# Designing an antibody against a DUF6504 protein

Our target is a DUF6504 domain-containing protein from Bacillota.

Target sequence: MRLVDRPISVAAPGGRPAAFTWRGRTLTVGAVLEVWADTGEWWRGEPEKIFYRLTAAGGLYELYFEPSSAGWHLYKVYD

Starting antibody Fv, numbered sequentially along each chain: VH: EVQLVESGGGLVQPGGSLRLSCAASGFTISDYLMHWVRQAPGKGLEWVASIYAPASVTYYADSVKGRFTISADTSKNTAYLQMNSLRAEDTAVYYCAREKVGSPSGTGMDYWGQGTLVTVSS VL: DIQMTQSPSSLSASVGDRVTITCRASQSIFIVVAWYQQKPGKAPKLLIYSNSNLQSGVPSRFSGSRSGTDFTLTISSLQPEDFATYYCQQTFHALSGVYTFGQGTKVEIK

The predicted pose of the binder on its target:
Amino acid sequence: MRLVDRPISVAAPGGRPAAFTWRGRTLTVGAVLEVWADTGEWWRGEPEKIFYRLTAAGGLYELYFEPSSAGWHLYKVYD
Amino acid sequence: EVQLVESGGGLVQPGGSLRLSCAASGFTISDYLMHWVRQAPGKGLEWVASIYAPASVTYYADSVKGRFTISADTSKNTAYLQMNSLRAEDTAVYYCAREKVGSPSGTGMDYWGQGTLVTVSS
Amino acid sequence: DIQMTQSPSSLSASVGDRVTITCRASQSIFIVVAWYQQKPGKAPKLLIYSNSNLQSGVPSRFSGSRSGTDFTLTISSLQPEDFATYYCQQTFHALSGVYTFGQGTKVEIK
Repeated sequence: MRLVDRPISVAAPGGRPAAFTWRGRTLTVGAVLEVWADTGEWWRGEPEKIFYRLTAAGGLYELYFEPSSAGWHLYKVYD
Repeated sequence: EVQLVESGGGLVQPGGSLRLSCAASGFTISDYLMHWVRQAPGKGLEWVASIYAPASVTYYADSVKGRFTISADTSKNTAYLQMNSLRAEDTAVYYCAREKVGSPSGTGMDYWGQGTLVTVSS
Repeated sequence: DIQMTQSPSSLSASVGDRVTITCRASQSIFIVVAWYQQKPGKAPKLLIYSNSNLQSGVPSRFSGSRSGTDFTLTISSLQPEDFATYYCQQTFHALSGVYTFGQGTKVEIK
């Protein structure tokens, strides 16, 4: 598992990640395995980050979305 | 200047087919999610379909699954909606719209065309 | 699927009034909303994205906020050009992959 935490482009129709671009390649999402929010203030309002664990191109990845900026990051890559 | 121009609407009988086109200029459609959204006369907005061309990913509203097909021709910078087995409830103005994929992304539909009218009537 | 219930369906207000439009989501978790303005015979225009972010070129009298499952568009001081129909749209739900619009709110200026 490698911590990356870098901005990326994500195609996420309706918020569901369908594809993302990493190191010049567009990876199609196979399955979204888990979704969670940071434990901060999500029960009082908008969470700071919404995390996804998902498969793509035979690999396992974690992405997150920040509602405040409408930005996506690649968080972790699993070996 | 960003522009989206829809075409191909018209009058068609129930069970018929139409193909709508959305010609884009001022941006490259493969850099965006492309959408079709419709509005029946006097009614609200209804999302119909989306495509992300680089990954060949398509999504459809349940109301049109199996009848409509969204596609894109990136060499013509044009998205399409093939509508088959048309029903009276498909009567609407059909808008093409784009949505950012980069940073920021997932922002909703920031540019829309002016729409093309499809009337399904016997 | 997530349903977005908009209220009120219509309202009348005077220039200078503070106007509030609410969109309620049928579920509370992992929802992000955009707001659109549509004038008669025209395409919708994006006002607010990701709950509270003002789209470029949109006047600062427009703002968006969230409390639980309630999403709110506020016009702080209504102007004559703000006569329009307003739509909320669910643009983010982690599990669905679909988009849902509210049914619209027509704002009439007296």

Every structure and binding outcome here is computed, and none is measured.

## Trial 1

We begin with L:I29F and L:F30V in CDR-L1 (L: marks the light chain, H: the heavy chain, and target residues have no prefix). L:I29 makes no steady contact, while L:F30 lies against V35, W36, A37 and I50.

With these mutations, the target is predicted to find the antibody a tighter partner. This becomes our reference, the best design so far, on which we build. Neither new residue holds a steady contact, but L:I31 now meets I50 and P67, and H:S103 hydrogen-bonds to the W72 backbone. L:Y49, L:S50 and L:N53 lose contacts, so the benefit probably comes from the interface resettling.

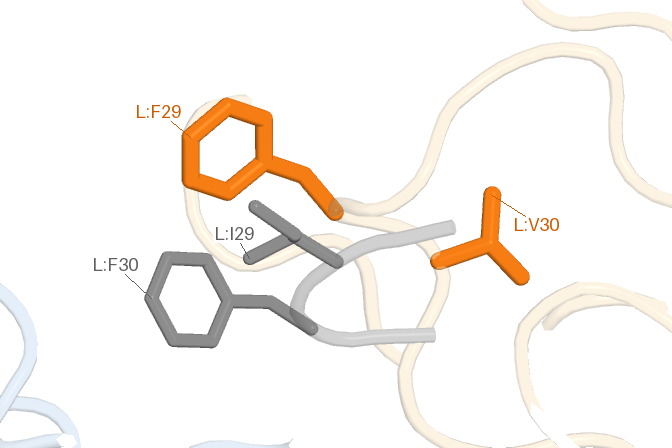
L:F30V and L:I29F, old binder overlaid on the new pose, with old side chains gray and new ones orange; target residues, otherwise blue, are too distant to draw. Dashes in these pictures mark polar contacts in a single prediction; the text goes by what most predictions agree on, which may be fewer bonds.

## Trial 2

Next come H:Y52M, H:G102N and H:P104Y. H:Y52 rests on A11 and A19, H:G102 shares a backbone hydrogen bond with V10, and H:P104 sits against A70.

Against the reference, this variant loses heavily on predicted affinity. It has no reliable binding position, so we cannot trace new contacts or single out a mutation.

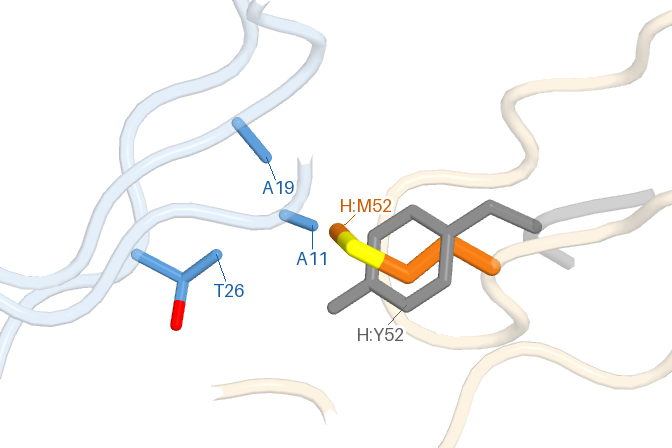
H:Y52M with target residues A11, A19 and T26.

## Trial 3

Now take H:L33R, H:G102A and L:V98N. The leucine touches P13, the glycine pairs with the V10 backbone, and the valine grazes G14.

For this trio, predicted binding is far lower, and the antibody cannot be placed confidently. Arginine may suit the nonpolar P13 poorly, or even a methyl group may disturb the glycine's backbone pairing.

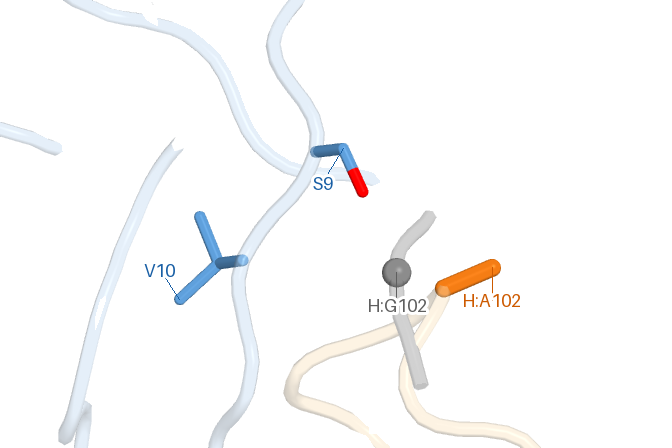
H:G102A, overlaid on the reference pose, with target S9 and V10.

## Trial 4

Here we have L:I31L and L:G97M. L:I31 spans I50 and P67, while L:G97 only brushes P13, G14 and R16.

As a variant of the reference, this is a much weaker predicted binder. Leucine keeps I50 but lets go of P67, and L:A94 leaves I50. Methionine does reach R16. Side-chain shape may matter at L:31, although the added bulk at L:97 could also contribute.

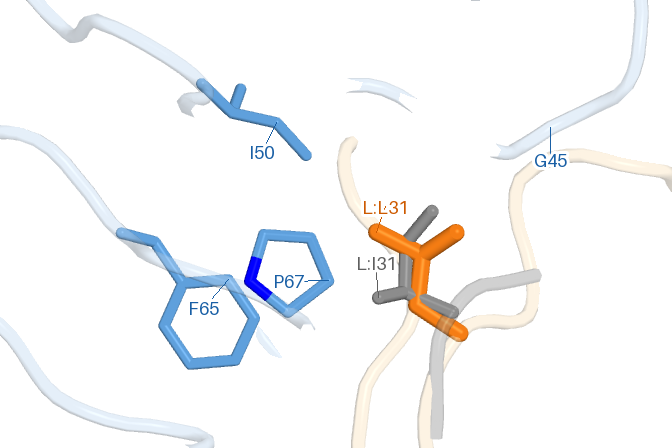
L:I31L with target G45, I50, F65 and P67.

## Trial 5

Consider H:A55G and L:T91A. Both original residues make only glancing contact, H:A55 with A19 and T28, and L:T91 with G14 and G15.

Put these on the binder, and computed affinity decreases relative to the reference. The replacements stay peripheral. H:Y59 gains A18 and L:F92 gains target Y52, but L:A94 leaves I50, and H:G102 and H:S103 lose their hydrogen bonds. Those losses plausibly outweigh the new packing.

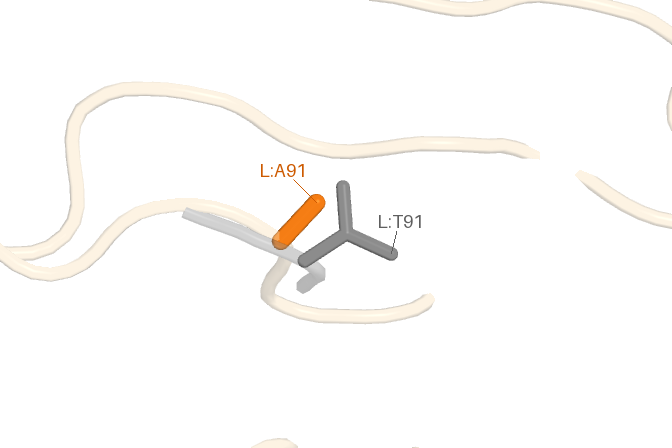
L:T91A, with no target residue near enough to draw.

## Trial 6

We turn to H:G102L and L:A94S. The glycine bonds to V10; the alanine touches I50 and hydrogen-bonds through its backbone to target Y52.

If we engineer these in, the target is expected to find a far looser partner. No dependable pose emerges. Leucine might crowd the backbone pairing, and serine's hydroxyl might sit poorly against the greasy I50.

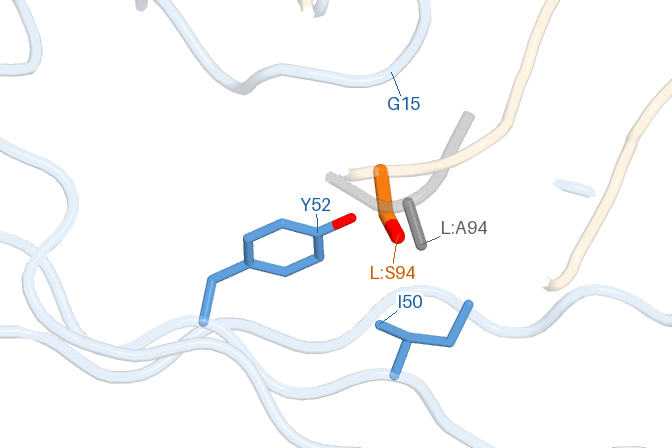
L:A94S, overlaid on the reference pose, with target G15, I50 and Y52.

## Trial 7

What about H:V57F with H:P104D? Each original residue covers a target alanine, A18 and A70 respectively.

Against the reference, the pair loses on modelled affinity. Phenylalanine reaches both P13 and A18, but H:Y59 comes off P13. Aspartate merely skims S69, and H:S103 loses its bond to W72. Trading a rigid proline for a charge may unsettle CDR-H3.

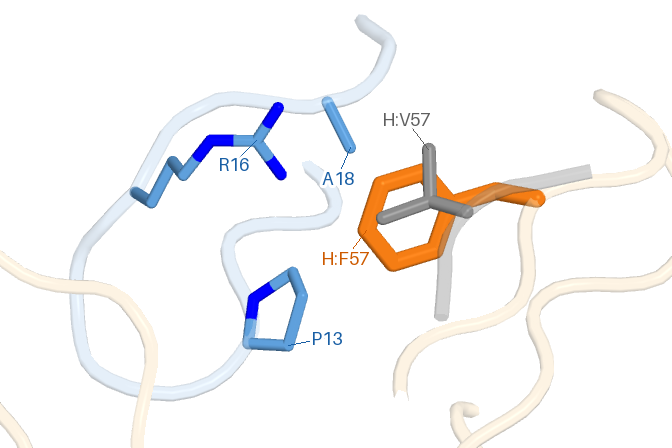
H:V57F with target P13, R16 and A18.

## Trial 8

This trial combines H:S103V and L:I31M. The serine hydrogen-bonds to the W72 backbone, and the isoleucine contacts I50 and P67.

For these mutations, predicted binding is lower. Valine, lacking a hydroxyl, only grazes I8 and G71, and the neighbouring H:G102 bond to V10 disappears. Methionine keeps I50 but misses P67, just as leucine did. Either loss could explain the result.

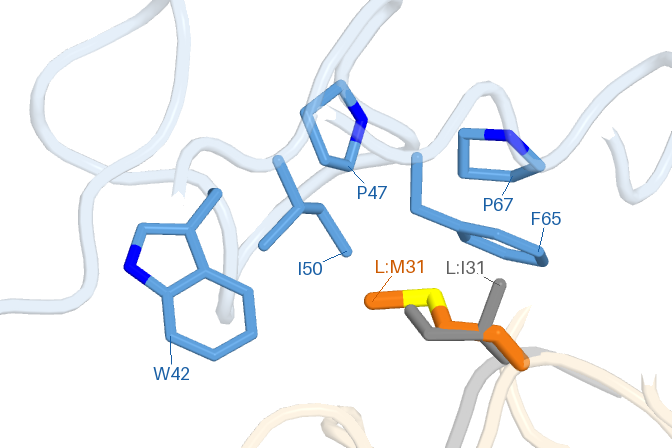
L:I31M with target W42, P47, I50, F65 and P67.

## Trial 9

Now we try H:Y52R, H:V57I and H:S105R. H:Y52 covers A11 and A19, and H:V57 covers A18. H:S105 pairs backbone to backbone with A70 and also hydrogen-bonds to W72.

This version of the reference is predicted to be a much weaker binder. Its placement is uncertain, but long, charged arginines seem ill suited to an alanine patch and a serine's close-range bonding.

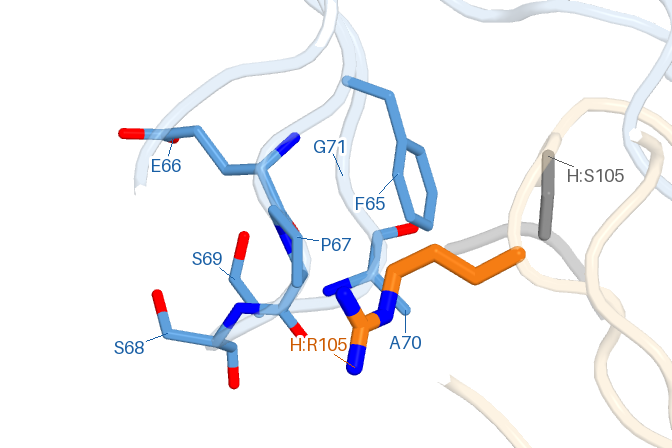
H:S105R, overlaid on the reference pose, with target F65 through G71.

## Trial 10

Take H:P104W, L:S96Q and L:Y99F. H:P104 meets A70, and L:S96 lightly touches G14, G15 and R16. L:Y99 lies on P13 and G14 and hydrogen-bonds to the G14 backbone.

Make these mutations, and predicted affinity falls sharply relative to the reference. We get no trustworthy pose. Phenylalanine lacks tyrosine's bonding hydroxyl, which may contribute, as may tryptophan's bulk.

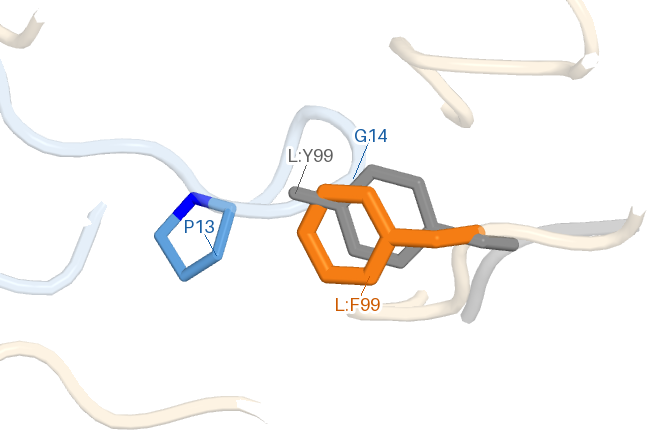
L:Y99F with target P13 and G14.

## Trial 11

Two leucines change here, through H:L33D and L:L95I. The first rests against P13, the second against V35.

If both go in, the target is predicted to find a much looser partner. The complex is too uncertain to read contacts from. A charge beside P13 is again a suspect, although isoleucine's different branching could matter too.

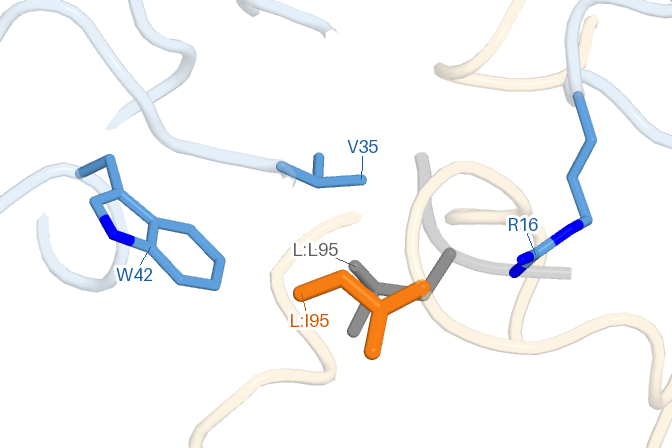
L:L95I with target R16, V35 and W42.

## Trial 12

Next are H:V57A, H:Y59W and H:S103K. The valine touches A18, the tyrosine lies along P13 and R16, and the serine bonds to the W72 backbone.

Set against the reference, this variant loses on computed affinity. Alanine and lysine make no lasting contact. Tryptophan covers P13 and A18, and the L:L95 backbone gains a hydrogen bond to R16, apparently too little to repay what is lost.

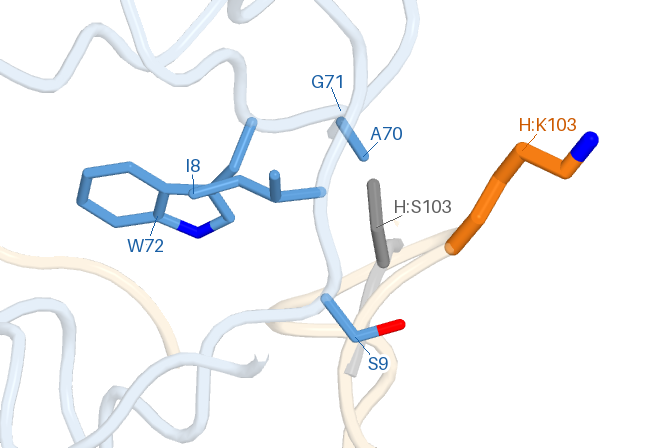
H:S103K with target I8, S9, A70, G71 and W72.

## Trial 13

Consider H:G102F, L:F92P and L:G97P. H:G102 pairs with V10, L:F92 nestles against G15, F65 and W72, and L:G97 skims P13, G14 and R16.

For this combination, modelled binding is lower, and the antibody shifts. H:F102 bonds through its backbone to W72, L:P92 rests on G14, and L:P97 grazes it. H:Y52 and H:V101 gain P13, and H:V101 pairs with A12, while H:V57, H:Y59 and H:S103 lose contacts. The new arrangement probably fails to replace the aromatic packing of L:F92.

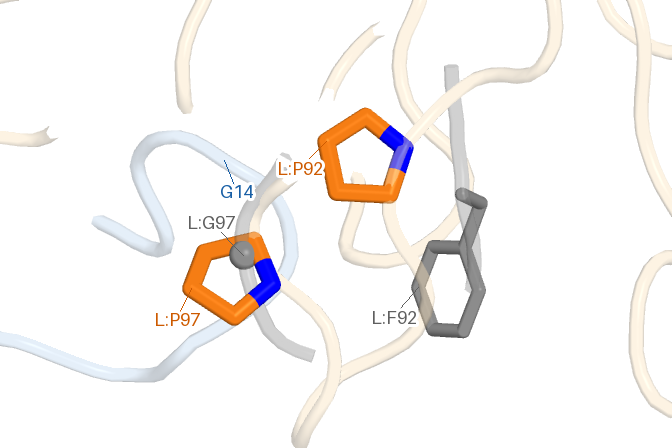
L:F92P and L:G97P, old binder overlaid on the new pose, with target G14.

## Trial 14

Here come H:L33Q, H:Y59R and L:F92W. Both heavy-chain residues touch P13, H:Y59 also meets R16, and L:F92 contacts G15, F65 and W72.

As a variant of the reference, this is expected to be a far weaker binder. Without a credible pose, we can only suggest that arginine repels R16, glutamine covers P13 poorly, or tryptophan overfills its site.

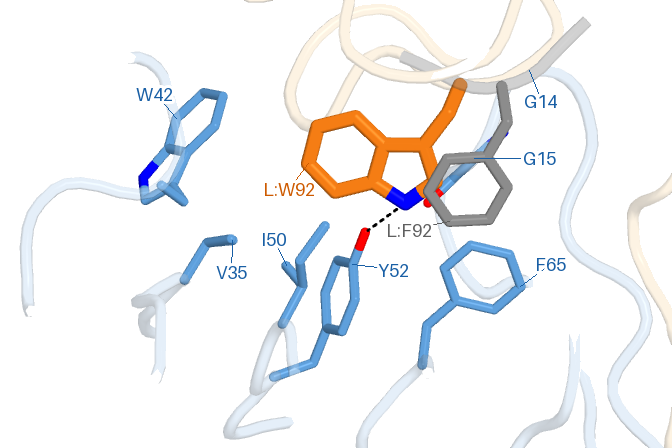
L:F92W with target G14, G15, V35, W42, I50, Y52 and F65.

## Trial 15

Three tyrosines change in H:Y52H, H:Y59F and L:Y99F. H:Y52 contacts A11 and A19, and H:Y59 contacts P13 and R16. L:Y99 covers P13 and G14, bonding to the G14 backbone.

Introduce these, and predicted affinity drops far below the reference. Histidine keeps only A11, H:F59 trades R16 for A18, and L:F99 keeps its packing without the hydrogen bond. L:F92 gains target Y52, while H:V57 and L:A94 lose packing. Both variants carrying L:Y99F fare badly, which implicates that hydroxyl without isolating it.

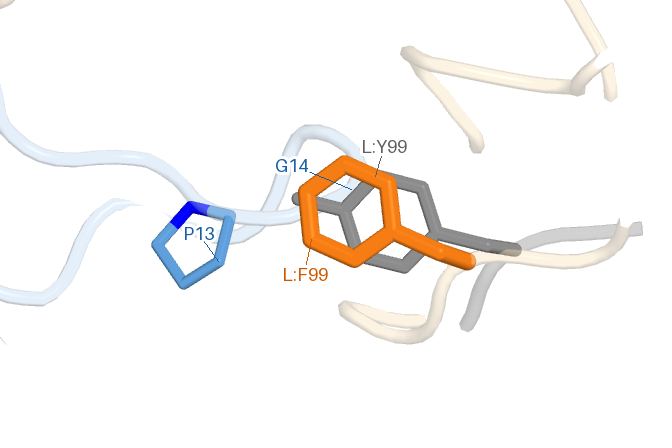
L:Y99F beside target P13 and G14.

## Trial 16

Now take H:S103M and L:F92I. Both original residues engage W72, the serine through a hydrogen bond and the phenylalanine through packing that extends to G15 and F65.

With these built in, the target is predicted to find a far looser partner. Methionine reaches P7 instead, and isoleucine retains only G15 and F65. L:V32 also leaves F65, and L:A94 leaves I50. Releasing W72 at both positions is a likely cause.

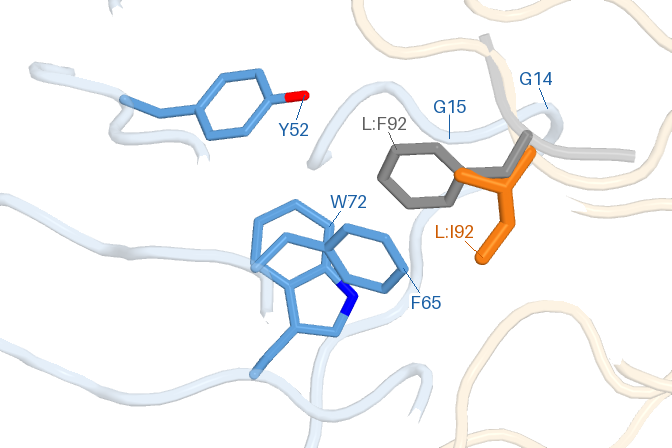
L:F92I with target G14, G15, Y52, F65 and W72.

## Trial 17

We turn to H:Y59L, L:G97P and L:V98L. H:Y59 lies on P13 and R16, L:G97 brushes P13, G14 and R16, and L:V98 grazes G14.

Against the reference, this variant wins on predicted affinity, and all three mutations carry forward. H:L59 keeps P13, L:P97 settles against G14 and R16, and L:L98 still only grazes G14. Proline may stiffen CDR-L3 while taking over the R16 contact. We cannot credit it alone, though, and it also appears in the losing combination of trial 13.

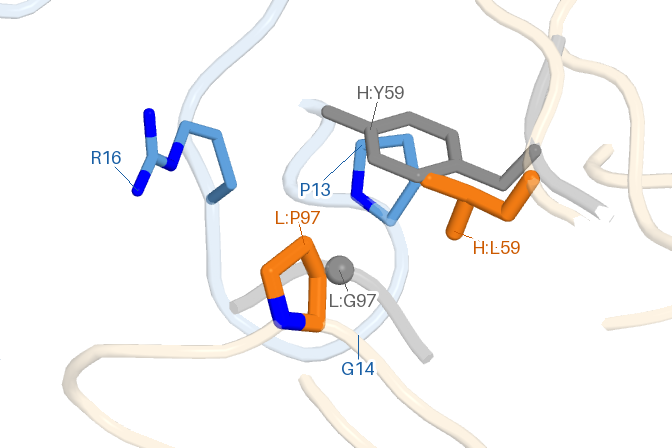
L:G97P and H:Y59L with target P13, G14 and R16.

## What this target wants

Our best design comes from trial 17. It carries H:Y59L, L:I29F, L:F30V, L:G97P and L:V98L, and is predicted to bind far better than the start, with moderate confidence in its interface.

Final sequence: VH: EVQLVESGGGLVQPGGSLRLSCAASGFTISDYLMHWVRQAPGKGLEWVASIYAPASVTLYADSVKGRFTISADTSKNTAYLQMNSLRAEDTAVYYCAREKVGSPSGTGMDYWGQGTLVTVSS VL: DIQMTQSPSSLSASVGDRVTITCRASQSFVIVVAWYQQKPGKAPKLLIYSNSNLQSGVPSRFSGSRSGTDFTLTISSLQPEDFATYYCQQTFHALSPLYTFGQGTKVEIK

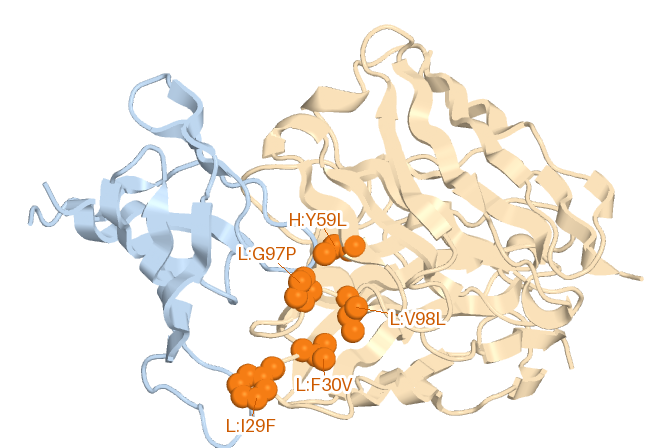
The final complex, target pale blue and binder pale orange, with side chains that differ from the start as orange spheres.

So what do the predictions favor? Because mutations always come in groups here, each preference is an inference.

Along the target's A11 to A18 stretch, they favor uncharged, largely nonpolar cover: leucine at H:33, tyrosine at H:52 and valine at H:57. Leucine can serve at H:59, at least alongside proline at L:97 and leucine at L:98. Tyrosine at L:99 supplies both a ring and a hydroxyl for G14.

In CDR-H3, they favor small residues that allow close hydrogen bonding: glycine at H:102 for V10, and serines at H:103 and H:105 for W72, with proline at H:104 against A70.

Over I50, F65, P67 and W72, they favor specific hydrophobic shapes, namely isoleucine at L:31, phenylalanine at L:92 and alanine at L:94.

Finally, they argue against charges beside P13, bulky replacements from H:102 to H:105, and assuming that a similar side chain will do the same job.